The target is the PepSY-like domain-containing protein from Brachyspira.

Target sequence: LEVSYSQIYPSVQIWKVERDDGKFEVKLSNGAKIDFLYNGDWHSIDGEYNAVPFSALPANIASTIRNTYPQAAVIDVEKEWGNYKVKLNNFMELFISANGQLRGQKFDD

Starting binder: GLRVVEYGPYTVLIFQSKTRTRVYAFDDDADSDEAVQIYESDDPNRIDVDGVTYDMATLTDAEQREIARRLLALQ

The two are predicted to dock like this:
């Protein structure tokens, strides 16, 4: 079962649930935000002041990130057509395909 | 995770985490983008409403609609 649990941050509470532009926006008590599609799959995770845990990502995506930047934390992730756009706390943005291949990266200060 | 159920004028969201179950409802007829929480439990594996227990691991579409119906009736 895909990790669809709203406990990407297991010790937080849901502060607010809103509907916006065809998605459900879940705002969490730690300031993070998760957008869900109507089918229940998450679309994006915005960590704000919080790392997005690697356990929220498929194992192959997490491995690619850790192999590329072993010391970096994920601060934002978005899924687009099966691909992942991942922002790291080292100012790099990674573009990773559904099968875990790093397709590109750029510096995003 | 998240299950989405349409029931009458309501869109109902059933959230399951490792430690909790929560249910929210949007009233599609209301002038509001914000959902109202209609259920919360410290039991991540079951929803218990109106004397009926639903197992989250095997939840069917029909059971999801019944959960929505029962919870909305209590509001």
């Amino acid at each position: 079962l895909e990790v669809s649990y709203s406990q990407i941050y297991p010790s937080v509470q849901i502060w607010k649930v809103e509907r916006d532009d065809g998605k459900f926006e879940v705002k969490l008590s730690n300031g993070a935000k998760i957008d869900f599609l109507y089918n229940g799959d998450w679309h994006s995770i915005d960590g704000e002041y919080n790392a997005v845990p690697f356990s929220a990502l498929p194992a192959n995506i997490a491995s690619t990130i850790r192999n590329t930047y072993p010391q970096a934390a994920v601060i934002d992730v978005e899924k687009e057509w099966g691909n992942y756009k991942v922002k790291l706390n080292n100012f790099m943005e990674l573009f990773i395909s559904a099968n875990g291949q790093l397709r590109g990266q750029k510096f995003d200060d | 995770g998240l299950r989405v159920v349409e029931y009458g004028p309501y869109t109902v969201l059933i959230f399951q985490s490792k430690t909790r179950t929560r249910v929210y409802a949007f009233d599609d007829d209301a002038d509001s983008d914000e959902a109202v929480q209609i259920y919360e439990s410290d039991d991540p594996n079951r929803i218990d409403v109106d004397g009926v227990t639903y197992d989250m691991a095997t939840l069917t579409d029909a059971e999801q609609r019944e959960i929505a119906r029962r919870l909305l009736a209590l509001q």

The structures and effects described here come from a structural model: they are plausible predictions, unverified by measurement.

Problem: If Phe15→Leu and Phe26→Tyr go into the starting binder, our first incumbent, is the complex more or less stable?

Solution: Much less stable, the model predicts. In the incumbent, these strand phenylalanines cover a largely hydrophobic surface: Phe15 meets target Ile14, Val17 and Val26, while Phe26 meets target Val17, Glu18, Arg19 and Phe24. The variant cannot be placed reliably, so neither mutation can be singled out.

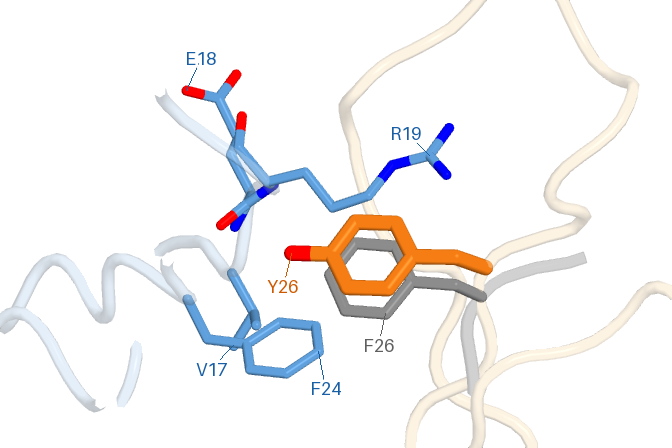
Binder Phe26→Tyr beside target Val17, Glu18, Arg19 and Phe24, with the old side chain gray, the new one orange and target residues blue. Dashes in these pictures mark polar contacts in a single prediction; the description keeps to bonds found in a majority of the models.

Problem: Any binding penalty from Phe15→Val with Ser17→Gln?

Solution: None is predicted, and no bonus either. The small Val15 only grazes target Ile14, giving up the ring's broad contact. In the adjoining loop, Gln17 reaches that same isoleucine, and binder Leu2 gains a backbone hydrogen bond to target Gly40. Such gains may offset the losses. The incumbent stays.

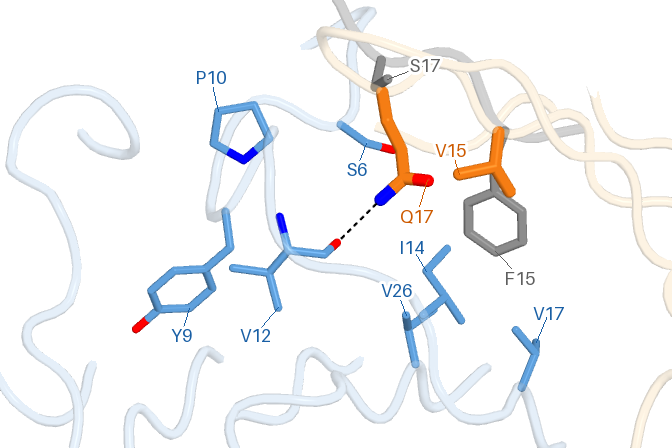
Binder Phe15→Val and Ser17→Gln near target Ser6, Pro10, Ile14, Val17 and Val26.

Problem: Would a variant with Leu2→Met, Arg22→Tyr and Ala35→Glu bind better or worse than the incumbent?

Solution: Far worse, by prediction. Near the binder's N-terminus, Met2 keeps target Phe36 and trades Gly40 for Phe24. On the third strand, Tyr22 lacks arginine's hydrogen bond to target Gln13. Glu35 loses alanine's backbone hydrogen bond to target Val17 and puts a charge against that nonpolar side chain. Either lost bond could contribute.

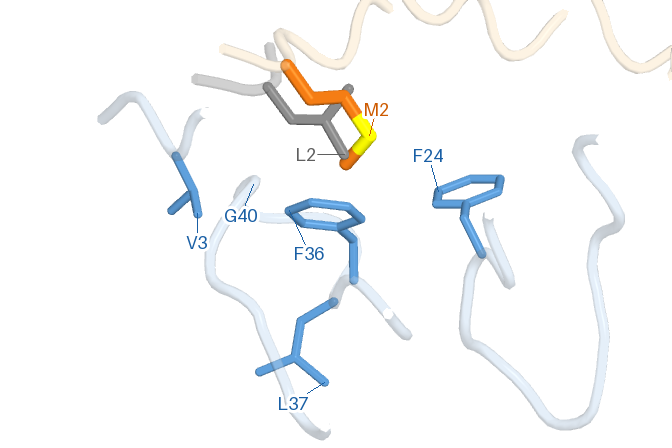
Binder Leu2→Met among target Val3, Phe24, Phe36, Leu37 and Gly40.

Problem: Do Phe26→Tyr and Asp27→Glu make the complex more or less stable?

Solution: Less stable in the model. Tyr26 hydrogen-bonds to target Tyr38 but leaves Val17 and Glu18, while binder position 27 remains marginal. Binder Asp28 loses its salt bridge to target Arg19, which instead bonds to the binder's loop backbone. Accommodating the hydroxyl may cost more than its new bond repays.

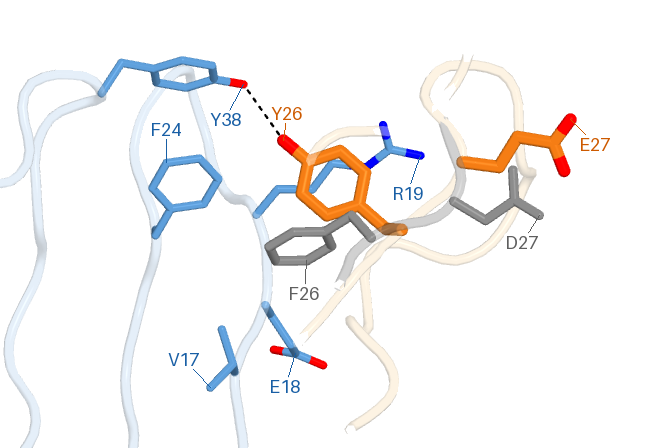
Binder Phe26→Tyr and Asp27→Glu near target Val17, Arg19, Phe24 and Tyr38.

Problem: Is there a binding penalty for Phe26→Ile with Glu34→Gln?

Solution: No predicted penalty, and no bonus. Ile26 retains target Arg19 and Phe24 but loses Val17 and Glu18. In the loop, neutral Gln34 removes a like-charge pairing with target Glu18, and binder Asp33 gains a salt bridge to target Arg19. Better electrostatics may compensate for thinner packing. Neither mutation is kept.

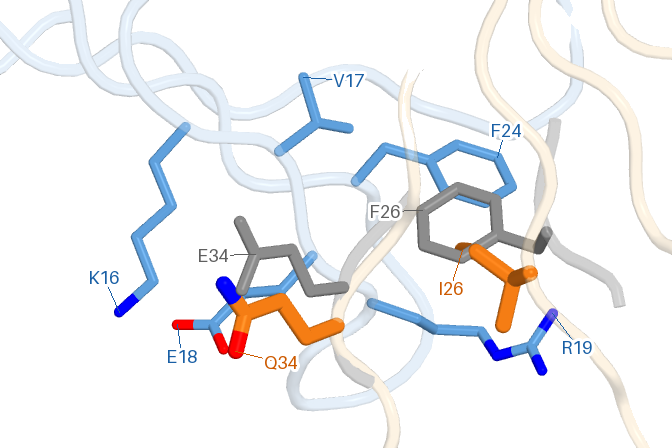
Binder Phe26→Ile and Glu34→Gln beside target Lys16, Val17, Glu18, Arg19 and Phe24.

Problem: Would the Lys18→Asp, Asp28→Glu variant bind better or worse than the incumbent?

Solution: Neither; the prediction is about the same. Binder loop position 18 exchanges contact with target Gln7 for a backbone hydrogen bond to Ser6. Glu28 preserves the salt bridge to target Arg19, suggesting that either acid can reach it. The incumbent stands.

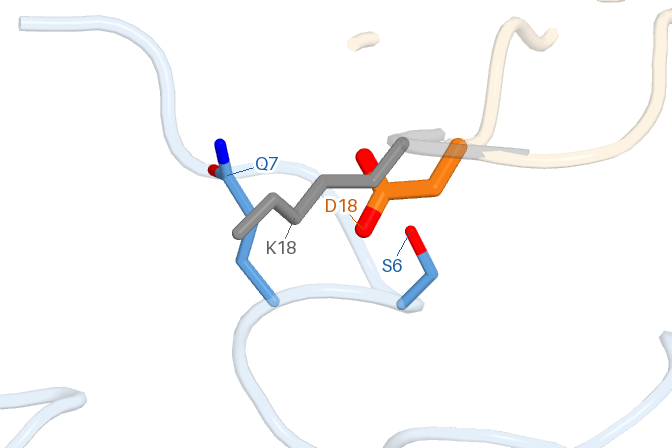
Binder Lys18→Asp beside target Ser6 and Gln7.

Problem: With Ser17→Gln, Phe26→Asp and Asp33→Trp, is the complex more or less stable?

Solution: Predicted stability falls sharply, and no dependable arrangement emerges. Asp26 substitutes a charge for the ring that covers target Val17 and Phe24, a plausible burial cost. Trp33 adds bulk where the binder's backbone pairs with target Arg19. Gln17 is tolerated in round 2, making it the weakest suspect.

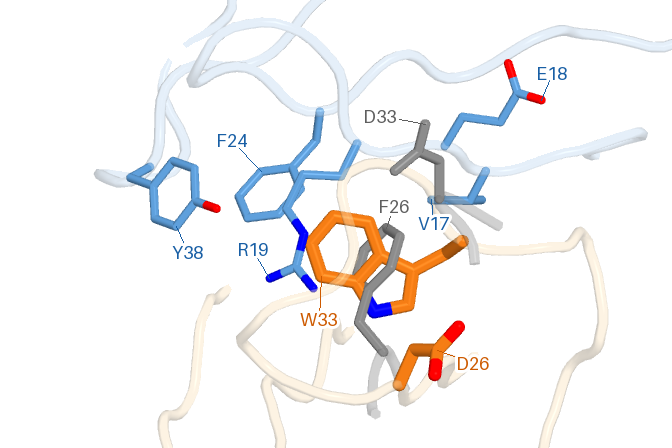
Binder Asp33→Trp and Phe26→Asp, with the variant laid onto the earlier design's pose, near target Val17, Arg19, Phe24 and Tyr38.

Problem: Any binding penalty from Leu13→Gln, Lys18→Arg and Asp33→Leu?

Solution: Yes, a large predicted one, with the binder's position left uncertain. Gln13 makes a strand residue polar where it faces target Phe24, and Leu33 removes an acid beside target Arg19. Arg18 keeps the lysine's charge. The first two seem likelier causes, but none is isolated.

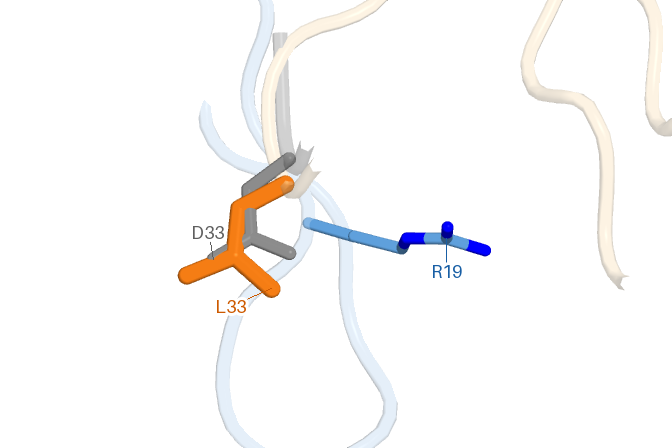
Binder Asp33→Leu beside target Arg19.

Problem: Would Leu13→Phe, Phe26→Tyr and Asp28→Asn give better or worse binding than the incumbent?

Solution: Much worse, the model suggests, and it finds no trustworthy fit. Two enlarged side chains could crowd target Phe24, and neutral Asn28 cannot form the salt bridge to target Arg19. Tyr26 now features in three losing variants, though always with other mutations.

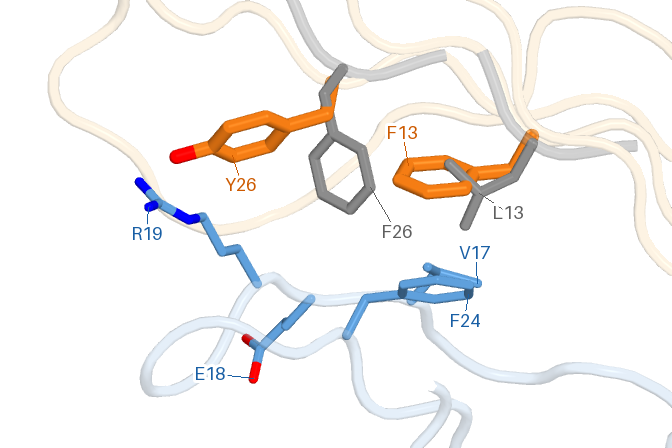
Binder Phe26→Tyr and Leu13→Phe near target Val17, Glu18, Arg19 and Phe24.

Problem: If Ser17→Asp and Lys18→Asp enter the binder, is the complex more or less stable?

Solution: About equally stable, as computed. Asp17 turns a glancing contact with target Tyr5 and Ser6 into closer packing and a hydrogen bond to Tyr5. Asp18 again swaps target Gln7 for a backbone bond to Ser6. The gains may merely repay the cost of shedding water, and the incumbent remains.

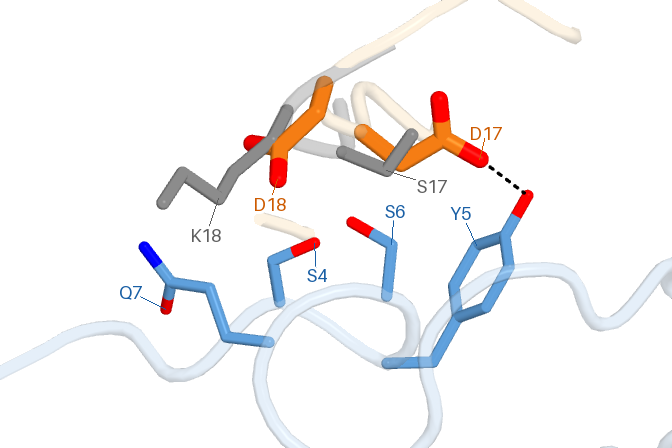
Binder Ser17→Asp and Lys18→Asp beside target Ser4, Tyr5, Ser6 and Gln7.

Problem: Is there a binding penalty for Val4→Ile, Arg22→Gln and Tyr24→Phe?

Solution: None; the prediction is a bonus. On the first strand, Ile4 offers more hydrocarbon to target Phe24 and Tyr38. Gln22 hydrogen-bonds to the backbone of target Ile14, where arginine bonds to Gln13. Binder Phe24 still covers target Ile14 and Val17, without a hydroxyl to accommodate. Each could help, and all three enter the new incumbent.

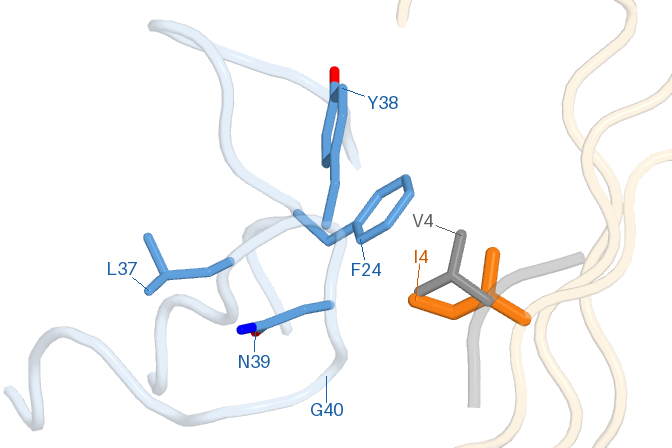
Binder Val4→Ile beside target Phe24, Leu37, Tyr38, Asn39 and Gly40.

Problem: Would the Leu13→Met, Glu40→Asn variant bind better or worse than this incumbent?

Solution: Neither, by prediction. Methionine, hydrophobic like leucine, still rests against target Phe24. Position 40, on the binder's fourth strand, only skims target Gln13 either way. Hydrogen bonds from binder Lys18 to target Ser6 and binder Arg20 to target Gln13 disappear without evident net cost. The pair is dropped.

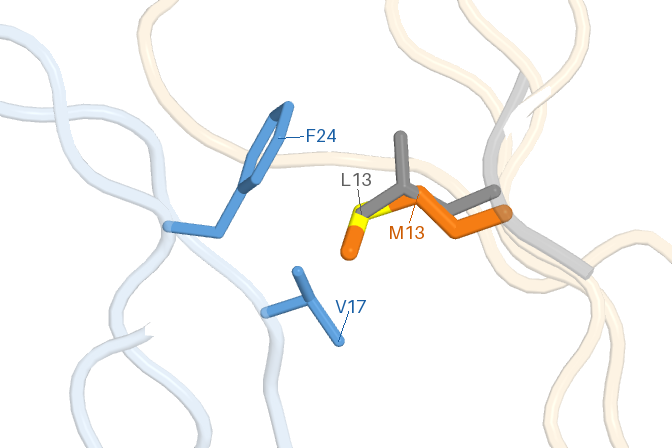
Binder Leu13→Met beside target Val17 and Phe24.

Problem: Do Ile4→Val and Phe24→Ile leave the complex more or less stable?

Solution: Far less stable in the model. Val4 loses target Tyr38, Ile24 loses target Ile14, and binder Ala35 no longer nestles against target Val17. Since Val4 simply restores the starting residue, suspicion falls mainly on losing the ring at binder position 24, which spans target Ile14 and Val17.

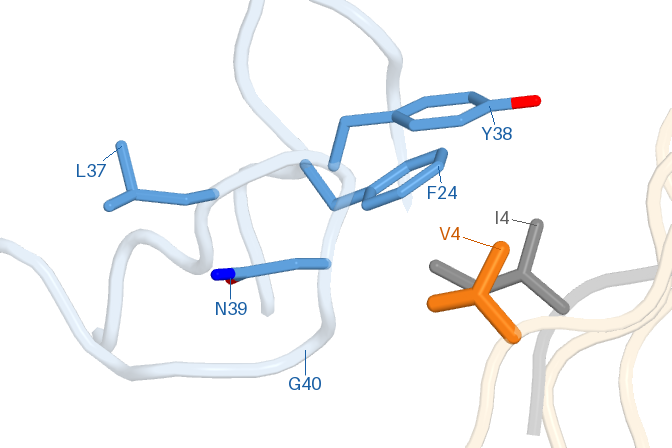
Binder Ile4→Val beside target Phe24, Leu37, Tyr38, Asn39 and Gly40.

Problem: Any binding penalty from Phe26→Met with Ala35→Gly?

Solution: None is expected, nor any bonus. Met26 keeps target Glu18 and Arg19 but leaves Val17 and Phe24. Gly35 gives up side-chain contact with target Val17 while preserving the backbone hydrogen bond, which may be what matters there. The contacts do not explain why so much packing is dispensable. The incumbent holds.

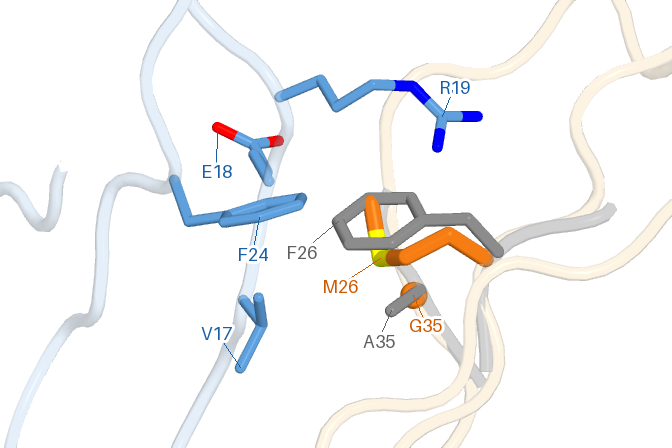
Binder Phe26→Met and Ala35→Gly near target Val17, Glu18, Arg19 and Phe24.

Problem: Would Phe26→Leu, Glu34→Asn and Leu74→Ala give better or worse binding than the incumbent?

Solution: About the same, as modelled. Leu26 retains only target Arg19, while Asn34 withdraws an acid from beside target Glu18, possibly a trade like that of round 5. Position 74, in the binder's helix, has no lasting target contact with either residue. None is adopted.

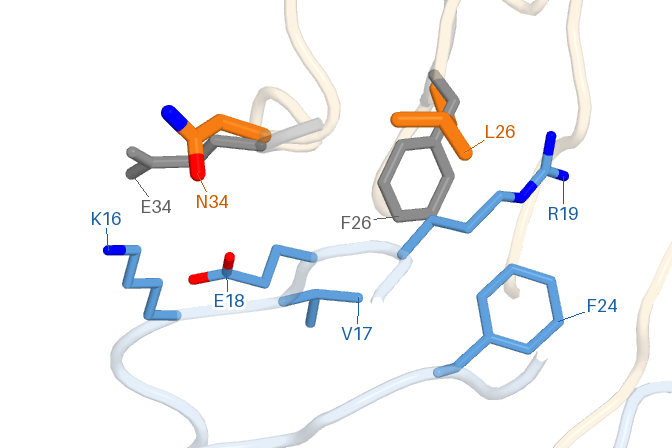
Binder Phe26→Leu and Glu34→Asn near target Lys16, Val17, Glu18, Arg19 and Phe24.

Problem: With Leu2→Glu and Glu34→Arg, is the complex more or less stable?

Solution: More stable, the model predicts. Binder Glu2 keeps target Phe36 and Gly40, adds Ser4 and Tyr5, and hydrogen-bonds to the backbones of Tyr5 and Gly40. Binder Gly1 also pairs with the backbone of target Glu2. Arg34 ends the like-charge pairing with target Glu18, although it sits near positive Lys16. The better-anchored terminus is a plausible cause, but it is not isolated. Both mutations join the incumbent.

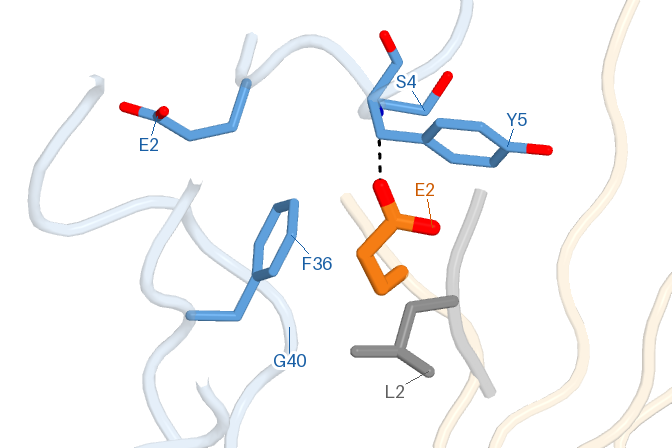
Binder Leu2→Glu among target Glu2, Ser4, Tyr5, Phe36 and Gly40.

Problem: Is there now a binding penalty for Leu13→Met with Lys18→Asp?

Solution: None; a bonus is predicted. Met13 maintains the contact with target Phe24. Lys18 has no consistent partner in the incumbent, whereas Asp18 settles against target Pro10 and Ser11 and hydrogen-bonds to the serine's side chain and backbone. A short carboxylate suits such donors. Both mutations appear in earlier neutral rounds, so the gain may depend on this new loop arrangement. Both are carried forward.

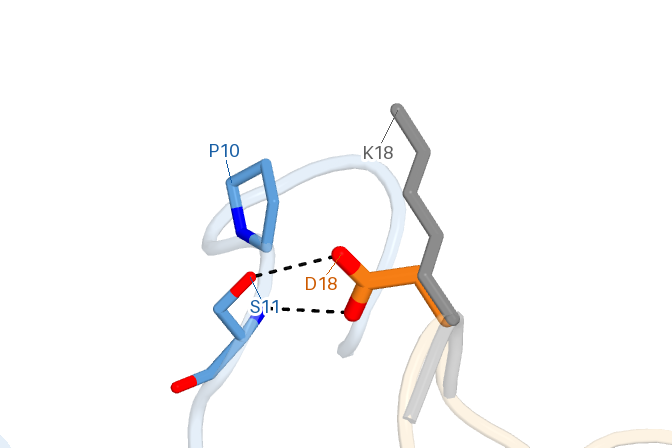
Binder Lys18→Asp beside target Pro10 and Ser11.

Problem: Would the Gln22→Thr, Arg34→Met variant bind better or worse than the incumbent?

Solution: Neither; predicted binding is similar. The shorter Thr22 loses the hydrogen bond to target Ile14, and binder Asp18 loosens its hold on target Pro10 and Ser11. Met34 keeps target Glu18 and removes the positive charge near Lys16, perhaps compensating. The incumbent stays.

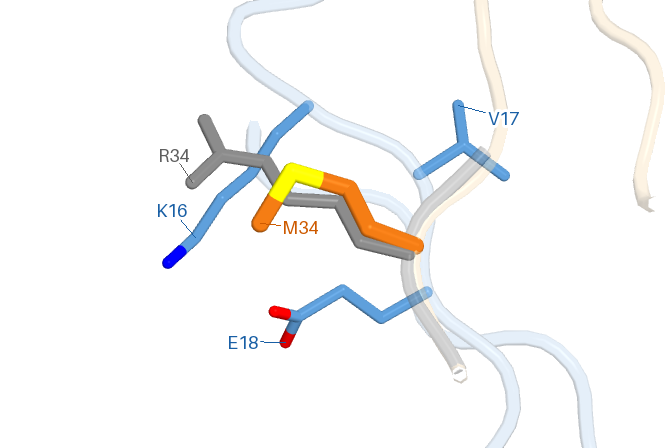
Binder Arg34→Met beside target Lys16, Val17 and Glu18.

Problem: If Gln22→Ile and Arg34→Lys go in, is the complex more or less stable?

Solution: About equally stable in the model. Ile22 loses steady contact with the target, and binder Asp18 again loosens. Lys34 touches target Glu18 but no longer Lys16. Relief of repulsion may balance the losses, or Gln22's hydrogen bond may simply contribute little. Neither mutation is kept.

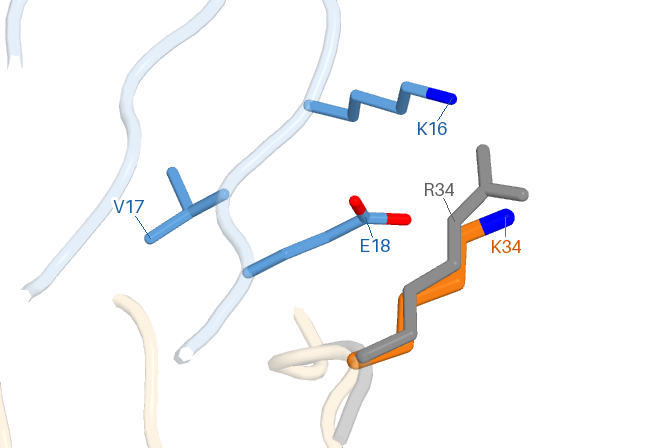
Binder Arg34→Lys beside target Lys16, Val17 and Glu18.

The best design overall comes from round 17 and carries Leu2→Glu, Val4→Ile, Leu13→Met, Lys18→Asp, Arg22→Gln, Tyr24→Phe and Glu34→Arg. It is predicted to bind far better than the starting design, with a confidently modelled interface.

Final binder: GERIVEYGPYTVMIFQSDTRTQVFAFDDDADSDRAVQIYESDDPNRIDVDGVTYDMATLTDAEQREIARRLLALQ

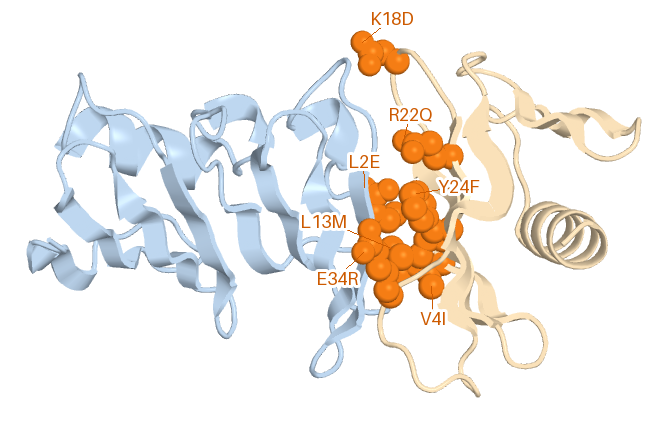
The whole final complex, with the target pale blue, the binder pale orange and side chains that differ from the start as orange spheres.

The predictions favor a hydrophobic sheet face laid over target Ile14, Val17, Phe24 and Tyr38. In the binder, that means Ile at 4, Leu or Met at 13, and Phe at 15, 24 and 26. The ring at 24 looks especially valuable, whereas Val at 15 and Ile, Leu or Met at 26 pass in combination with other mutations.

Around that face, they favor polar anchors: binder Glu2 reaching the backbone of target Tyr5, binder Asp18 at target Ser11, and an acid at binder position 28 for target Arg19. Binder positions 33 and 35 supply backbone bonds to target Arg19 and Val17. Gln22 and Arg34 belong to improved variants, but both appear replaceable.

They disfavor variants with Tyr or Asp at binder position 26, Gln or Phe at 13, Ile at 24, bulky hydrophobic residues at 33, or Glu at 35. Each appears only alongside other mutations, so these cautions are inferences from combinations.